Design review of an antibody Fv against aspartate 1-decarboxylase

The target was aspartate 1-decarboxylase, the enzyme that converts aspartate to β-alanine. Its site consisted mostly of loops and adjoining strands.

Target sequence: MERIMFRAKIHRATVTQADLDYVGSVTIDQDLLDAADILVNEKVDIWNITNGNRLHTYALSGPRGSGVIGINGAAAHLMRPGDMVIIAAFGNFSEEEARTLEPKVVLVDAKNRLLELQPV

Starting Fv: VH: QVQLVQSGAEVKKPGASVKVSCKAFGYTFIGNMIHWVRQAPGQGLEWVGWIFPLLDTTNYAQKFQGRVTMTRDTSISTAYMELSRLRSDDTAVYYCARDADYSGRGTIWGQGTMVTVSS VL: DIQMTQSPSSVSASVGDRVTIACRASESIRNLLNWYQQRPGKAPQLLIYAASKLESGVPSRFSGSGSGTDFTLTINSLQPEDFATYYCQQNIGGRWTFGGGTKLEIK

Computed backbone of the complex, before any changes:
Amino acid sequence: MERIMFRAKIHRATVTQADLDYVGSVTIDQDLLDAADILVNEKVDIWNITNGNRLHTYALSGPRGSGVIGINGAAAHLMRPGDMVIIAAFGNFSEEEARTLEPKVVLVDAKNRLLELQPV
Amino acid sequence: QVQLVQSGAEVKKPGASVKVSCKAFGYTFIGNMIHWVRQAPGQGLEWVGWIFPLLDTTNYAQKFQGRVTMTRDTSISTAYMELSRLRSDDTAVYYCARDADYSGRGTIWGQGTMVTVSS
Amino acid sequence: DIQMTQSPSSVSASVGDRVTIACRASESIRNLLNWYQQRPGKAPQLLIYAASKLESGVPSRFSGSGSGTDFTLTINSLQPEDFATYYCQQNIGGRWTFGGGTKLEIK
Repeated sequence: MERIMFRAKIHRATVTQADLDYVGSVTIDQDLLDAADILVNEKVDIWNITNGNRLHTYALSGPRGSGVIGINGAAAHLMRPGDMVIIAAFGNFSEEEARTLEPKVVLVDAKNRLLELQPV
Repeated sequence: QVQLVQSGAEVKKPGASVKVSCKAFGYTFIGNMIHWVRQAPGQGLEWVGWIFPLLDTTNYAQKFQGRVTMTRDTSISTAYMELSRLRSDDTAVYYCARDADYSGRGTIWGQGTMVTVSS
Repeated sequence: DIQMTQSPSSVSASVGDRVTIACRASESIRNLLNWYQQRPGKAPQLLIYAASKLESGVPSRFSGSGSGTDFTLTINSLQPEDFATYYCQQNIGGRWTFGGGTKLEIK
């Protein structure tokens, strides 16, 4: 049996754009995609902490270090620039994989840049 | 209409600085990247860097790191590029370009600003 | 940084000719390649984005192809207004690199 498991999130990022005139997707700073191990065209869920709205879409790559979180297409009705969101990815895992899975949690600063890891 | 209007031509001496402006019209300024590109007389196009006005984040080509600063004033929808410690080989036309969707689609260029560096 | 090699550096052609311009990247850039036209004294103008997609208002005689490292711009049935310089440009991670340009001259 396979289980659908939460595997990664970009936590409390700020929406930078919402544009109805572009093809539906979410453009995400490639540095954040790399940190979360989310591929271009991968399905993501977006949970708007600010207003409670939720949607799913697919990821596109934005410029590295820009902090871009751009909501495109019909999704722009549910998200506005300045809203705080969680971007989450799920995957199918075997029973054994699911029990040992350690989800990736990507934290960001006010400019949507990766927070530095503290050495132990 | 979507338009970028740049400041006028500048003549500078070696060692000085120049600050070129790029005023945006007809779109939401803060939400789009502004790239800067230069072209020496008779030469090709050379990328200088970008600024994302909403977050005031920047990225510079290695060649210009330490000599270029990109800023913006969101209240007047204007981006700036300042190049310091000018040399004669900095003589070029400097362009700003707006990248609307990060793919290049719909990219709009300013008219260019000639910067001449001569003793 | 990704280097873009463009060839030929110049080409002479007549109205009605078919012209092909090549661009090679030093590493895979997938389809993140744009083509620009620049007339003397003017800013560059976008022709093609994402390797093969025609920008709005650009005549259908322009076409682009390729992926990975090798890309081609083709102009079918050359017109008088097409005599200009053409540049390819890669867009991986938002850091732009341009080819050296191809000057298209009237024969």

Every structure and binding outcome here came from computation, and nothing was measured. Binder residues carry H: or L: for the heavy or light chain and are numbered sequentially along each, while target residues have no prefix.

In the starting model, CDR-H2 lay against Thr16, the Pro63 to Val68 loop and Lys111. CDR-H1 touched Pro63, CDR-H3 reached Gln17, Tyr22 and Thr27, and CDR-L3 met Arg64. Each step was made on the best design so far, called the reference, and compared with it.

In step 1, H:Tyr102→Met produced far looser predicted binding than the starting design. This CDR-H3 tyrosine had hydrogen-bonded to Gln17 and rested against Thr27, Pro63 and Val68. The methionine variant could not be placed reliably on the target, perhaps because a flexible chain supplies neither a broad ring nor a hydroxyl.

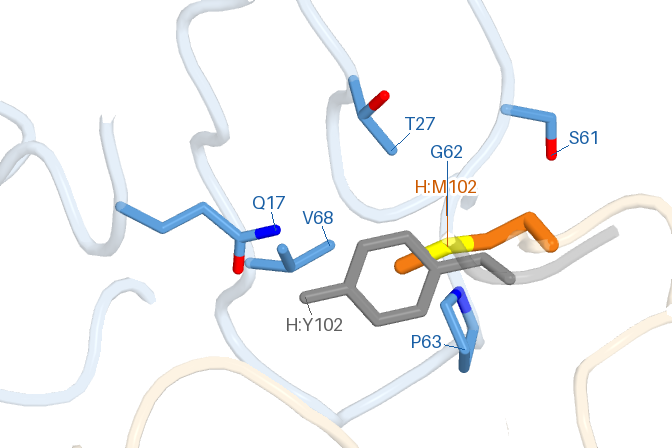
H:Tyr102→Met is shown with the old side chain gray, the new one orange, and target residues including Gln17, Thr27, Pro63 and Val68 blue. In every panel, a dashed line is a polar contact in that particular model; the text follows the consensus of the predictions, so the two can differ.

With H:Asp101→Asn/L:Glu55→Gln in place in step 2, the target was predicted to be engaged about as well as by the reference. H:101 in CDR-H3 lay against Tyr22 as either acid or amide, and L:55 in CDR-L2 made no lasting target contact in either form. The pair was not kept.

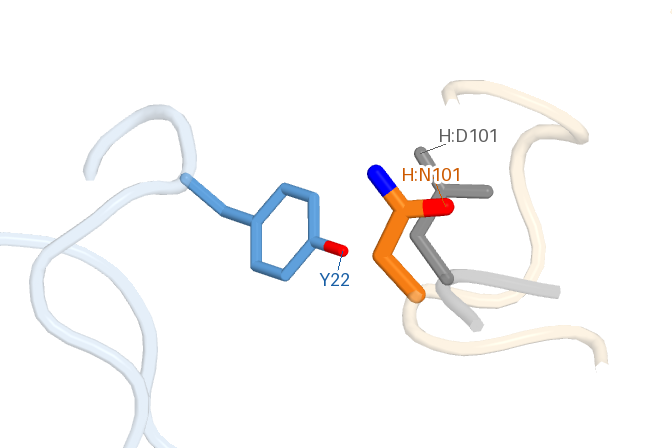
H:Asp101→Asn is shown beside Tyr22.

In predicted binding, the H:Thr57→Tyr variant of step 3 was essentially unchanged. This CDR-H2 position still touched Ser66 and Lys111, but its hydrogen bond moved from the backbone of Ser66 to that of Lys111. Nearby, H:Leu55 gained a backbone hydrogen bond to Lys111 and lost contact with Thr16. The gains and losses may have cancelled, and threonine stayed.

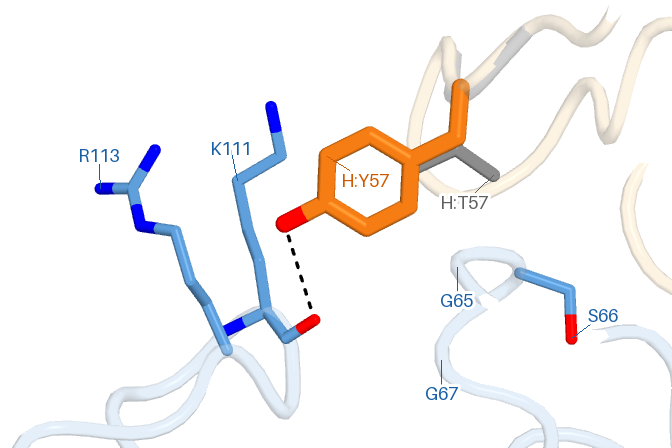
H:Thr57→Tyr is shown with Ser66, Lys111 and Arg113.

In step 4, H:Ala100→Ser seemed inconsequential for modelled binding. The CDR-H3 alanine had only grazed Gln17 and Tyr22, and serine grazed Gln17 alone. The added hydroxyl apparently found no useful partner, and it was not carried forward.

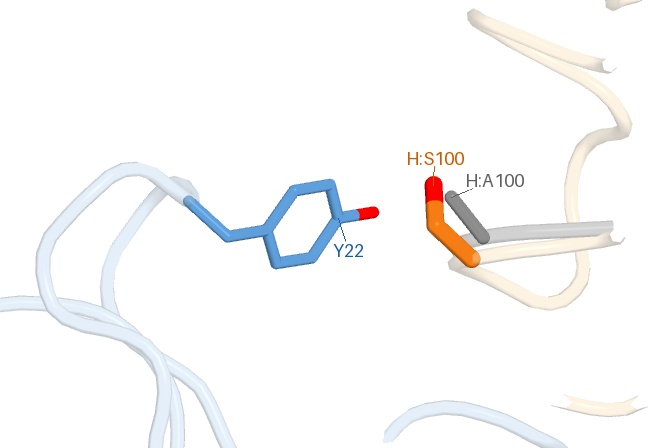
H:Ala100→Ser is shown near Tyr22.

For predicted binding, H:Gly31→Glu/H:Met33→Leu in step 5 was beneficial. In CDR-H1, glycine had brushed Gln17, whereas glutamate reached lightly to Thr16, Gln17 and Pro81. Leucine preserved methionine's contact with Pro63. Either the longer reach or a less flexible hydrophobic side chain against the proline could have helped, but neither mutation was tried alone. This variant became the reference.

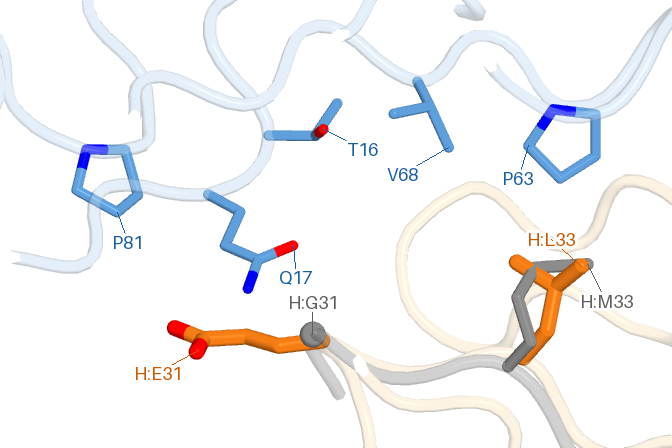
H:Gly31→Glu/H:Met33→Leu is shown with Thr16, Gln17, Pro63 and Pro81.

Modelling suggested that, upon H:Leu55→Gln in step 6, the binder lost much of its affinity. The CDR-H2 leucine had nestled against Thr16, Gly67 and Lys111, and the variant had no dependable bound arrangement. A polar amide was probably a poor substitute for leucine's particular nonpolar shape.

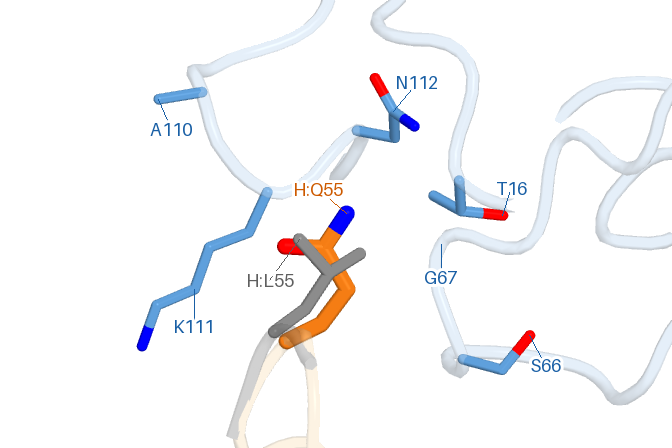
H:Leu55→Gln is shown among Thr16, Gly67 and Lys111.

In step 7, H:Trp50→Val gave much looser computed binding than the reference. The indole in CDR-H2 had spanned Pro63, Gly65 and Ser66. Valine was presumably too short to cover that stretch of loop, and no convincing complex emerged.

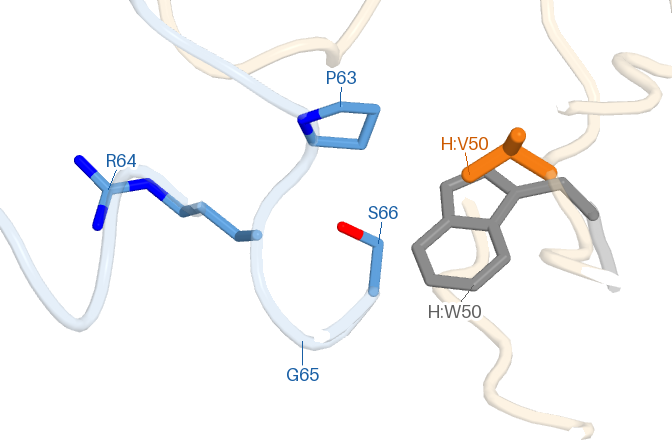
H:Trp50→Val is shown beside Pro63, Gly65 and Ser66.

With H:Leu33→His in step 8, the modelled target was engaged far worse than by the reference. Leucine had leaned on Pro63, while histidine left the binder's placement uncertain. Since methionine had also made this contact, the proline seemed to favor a nonpolar chain here over a polar ring.

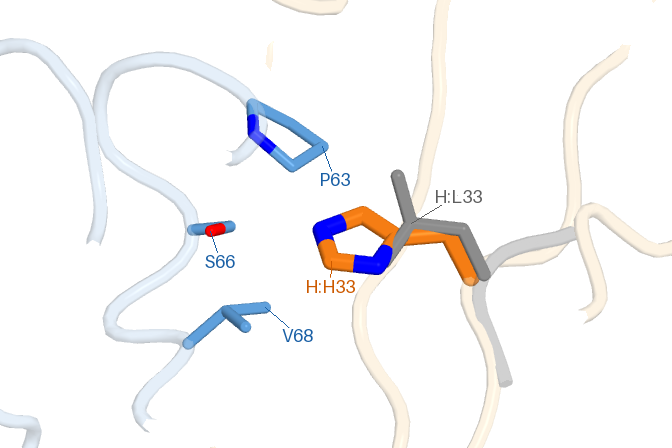
H:Leu33→His is laid onto the earlier design's pose, near Pro63, Ser66 and Val68.

The H:Phe52→Lys variant of step 9 was severely impaired in predicted binding. The CDR-H2 phenyl ring had sat against Thr16, Ser66 and Val68, and the lysine variant could not be docked with confidence. It likely lost a close fit while bringing charge into a sheltered spot.

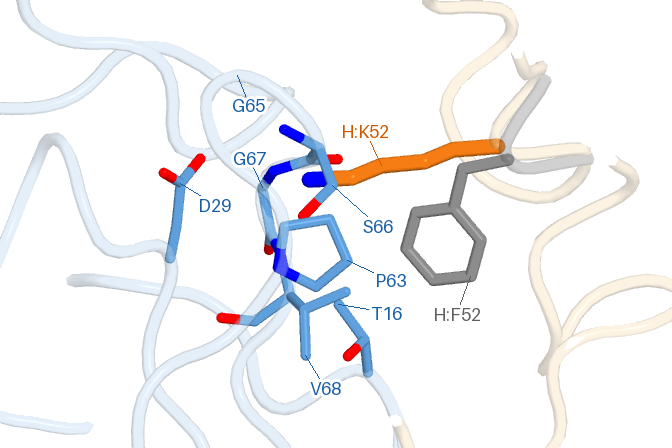
H:Phe52→Lys is laid onto the earlier design's pose, near Thr16, Ser66 and Val68.

In step 10, H:Arg105→Asp appeared highly unfavorable to computed binding. The CDR-H3 arginine had lain against Tyr22, and aspartate yielded no trustworthy complex. A long cationic side chain can pair well with an aromatic ring, which a short acid probably could not reproduce.

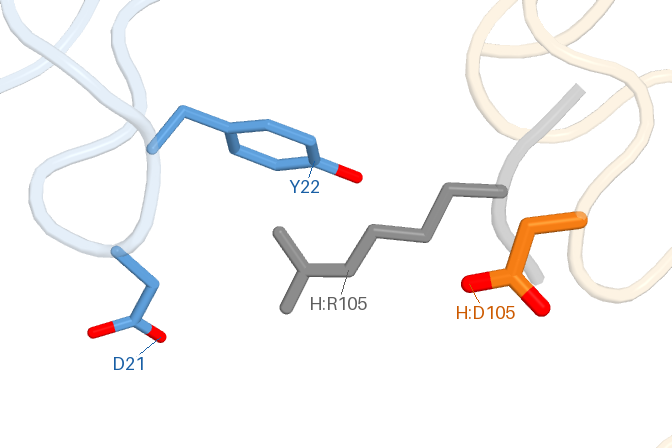
H:Arg105→Asp is shown with Asp21 and Tyr22.

For predicted binding, H:Asn32→Ser/H:Leu55→Ile in step 11 was very harmful. The CDR-H1 asparagine had only skimmed Gln17, while the leucine had contacted Thr16, Gly67 and Lys111. The variant had no reliable placement. Isoleucine's branch near the backbone may have spoiled the fit, or serine may have unsettled CDR-H1, but the effects could not be separated.

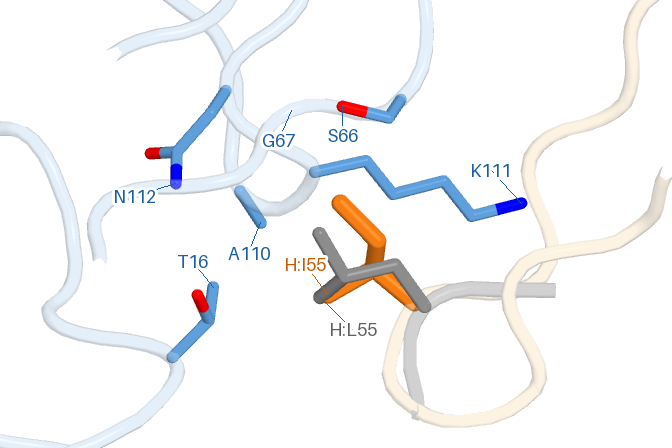
H:Leu55→Ile is shown among Thr16, Gly67 and Lys111.

Modelling indicated that the binder suffered a large loss of affinity upon H:Phe52→Trp in step 12. Phenylalanine's contacts with Thr16, Ser66 and Val68 gave way to an uncertain arrangement. Taken with the lysine result, this suggested a space suited to a phenyl ring, with little room for a larger aromatic.

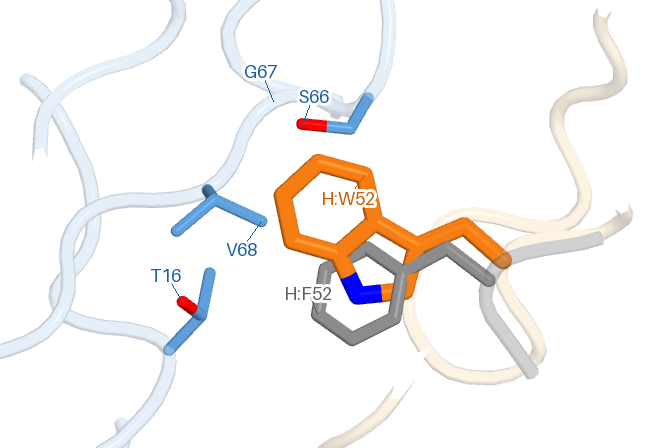
H:Phe52→Trp is laid onto the earlier design's pose, beside Thr16, Ser66 and Val68.

In step 13, H:Arg105→Phe produced far looser predicted binding than the reference. No credible complex showed the ring taking over arginine's contact with Tyr22. As both an acid and an aromatic had fared badly, arginine's reach, charge or hydrogen bonding probably mattered. The step 5 design remained the reference.

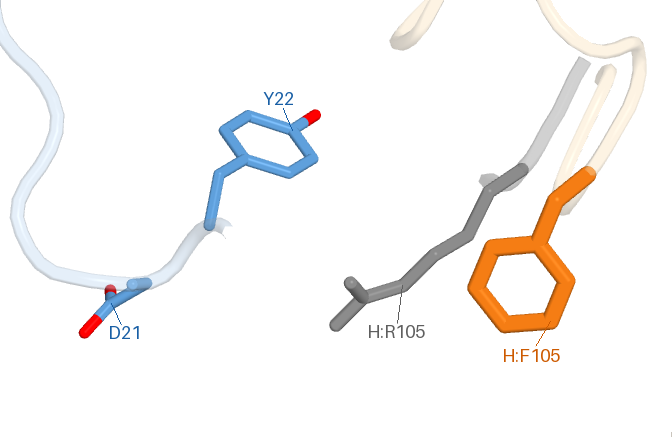
H:Arg105→Phe is shown with Asp21 and Tyr22.

With H:Asp101→Asn alone in step 14, the target was predicted to be engaged better than by the reference, and the mutation was kept. The Tyr22 contact persisted and H:Leu55 lost touch with Thr16, so the contacts did not explain the gain. Removing a negative charge near Asp19 and Asp21 may have helped. The same mutation had brought no gain in step 2, but there it came with L:Glu55→Gln and the original CDR-H1, so its benefit may depend on context.

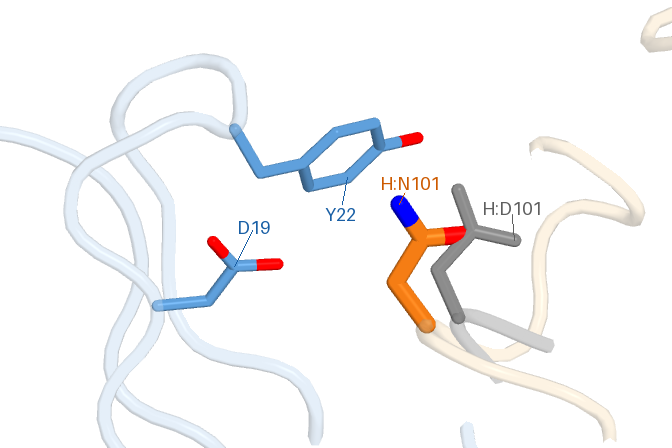
H:Asp101→Asn is shown with Asp19 and Tyr22.

In computed binding, the L:Gly93→Tyr variant of step 15 was improved, and it became the reference. This CDR-L3 position kept its backbone-to-backbone hydrogen bond with Arg64, and the new ring settled against Gln30 and Arg64. Elsewhere, H:Ser103 gained contact with Tyr22, while H:Trp50 lost its packing against Pro63, H:Thr57 its packing against Ser66, and H:Asn59 its hydrogen bond to the Arg64 backbone. The added surface plausibly outweighed those losses.

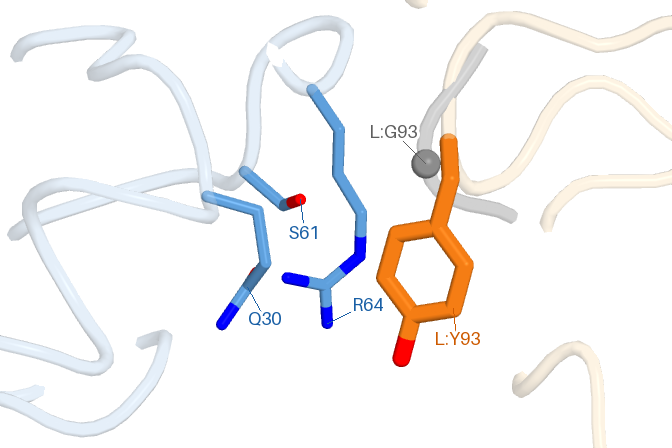
L:Gly93→Tyr is shown with Gln30, Ser61 and Arg64.

The best design overall carried H:Gly31→Glu/H:Met33→Leu/H:Asp101→Asn/L:Gly93→Tyr. It was predicted to bind far better than the start, with a confidently modelled interface.

Final Fv: VH: QVQLVQSGAEVKKPGASVKVSCKAFGYTFIENLIHWVRQAPGQGLEWVGWIFPLLDTTNYAQKFQGRVTMTRDTSISTAYMELSRLRSDDTAVYYCARDANYSGRGTIWGQGTMVTVSS VL: DIQMTQSPSSVSASVGDRVTIACRASESIRNLLNWYQQRPGKAPQLLIYAASKLESGVPSRFSGSGSGTDFTLTINSLQPEDFATYYCQQNIYGRWTFGGGTKLEIK

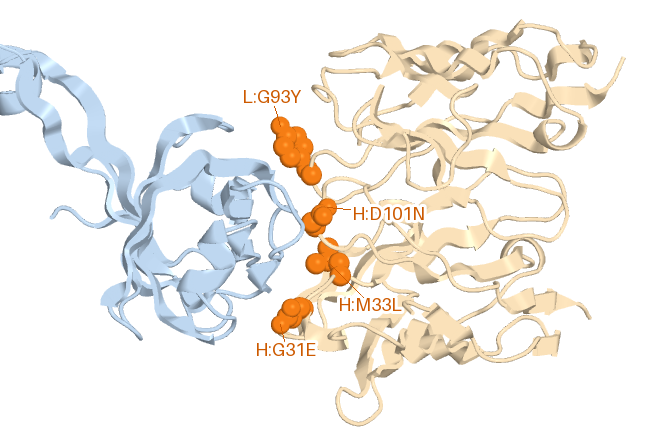
The whole final complex is shown with the target pale blue, the binder pale orange, and side chains that differ from the start as orange spheres.

On this target, the predictions favored closely fitted nonpolar and aromatic side chains around the Pro63 to Val68 loop: leucine or methionine at H:33, tryptophan at H:50, phenylalanine at H:52, leucine at H:55 and tyrosine at H:102. Near Tyr22 they favored arginine at H:105 and, in the later background, a neutral amide at H:101. Tyrosine at L:93 extended the interface over Gln30 and Arg64, while glutamate at H:31, tested only alongside H:Leu33, reached Gln17 and Pro81. H:57 and H:100 each tolerated the one alternative tried. The predictions argued against polar or charged replacements in the hydrophobic patch, removing the rings at H:50 or H:102, enlarging the ring at H:52, and exchanging H:Arg105 for an acid or an aromatic.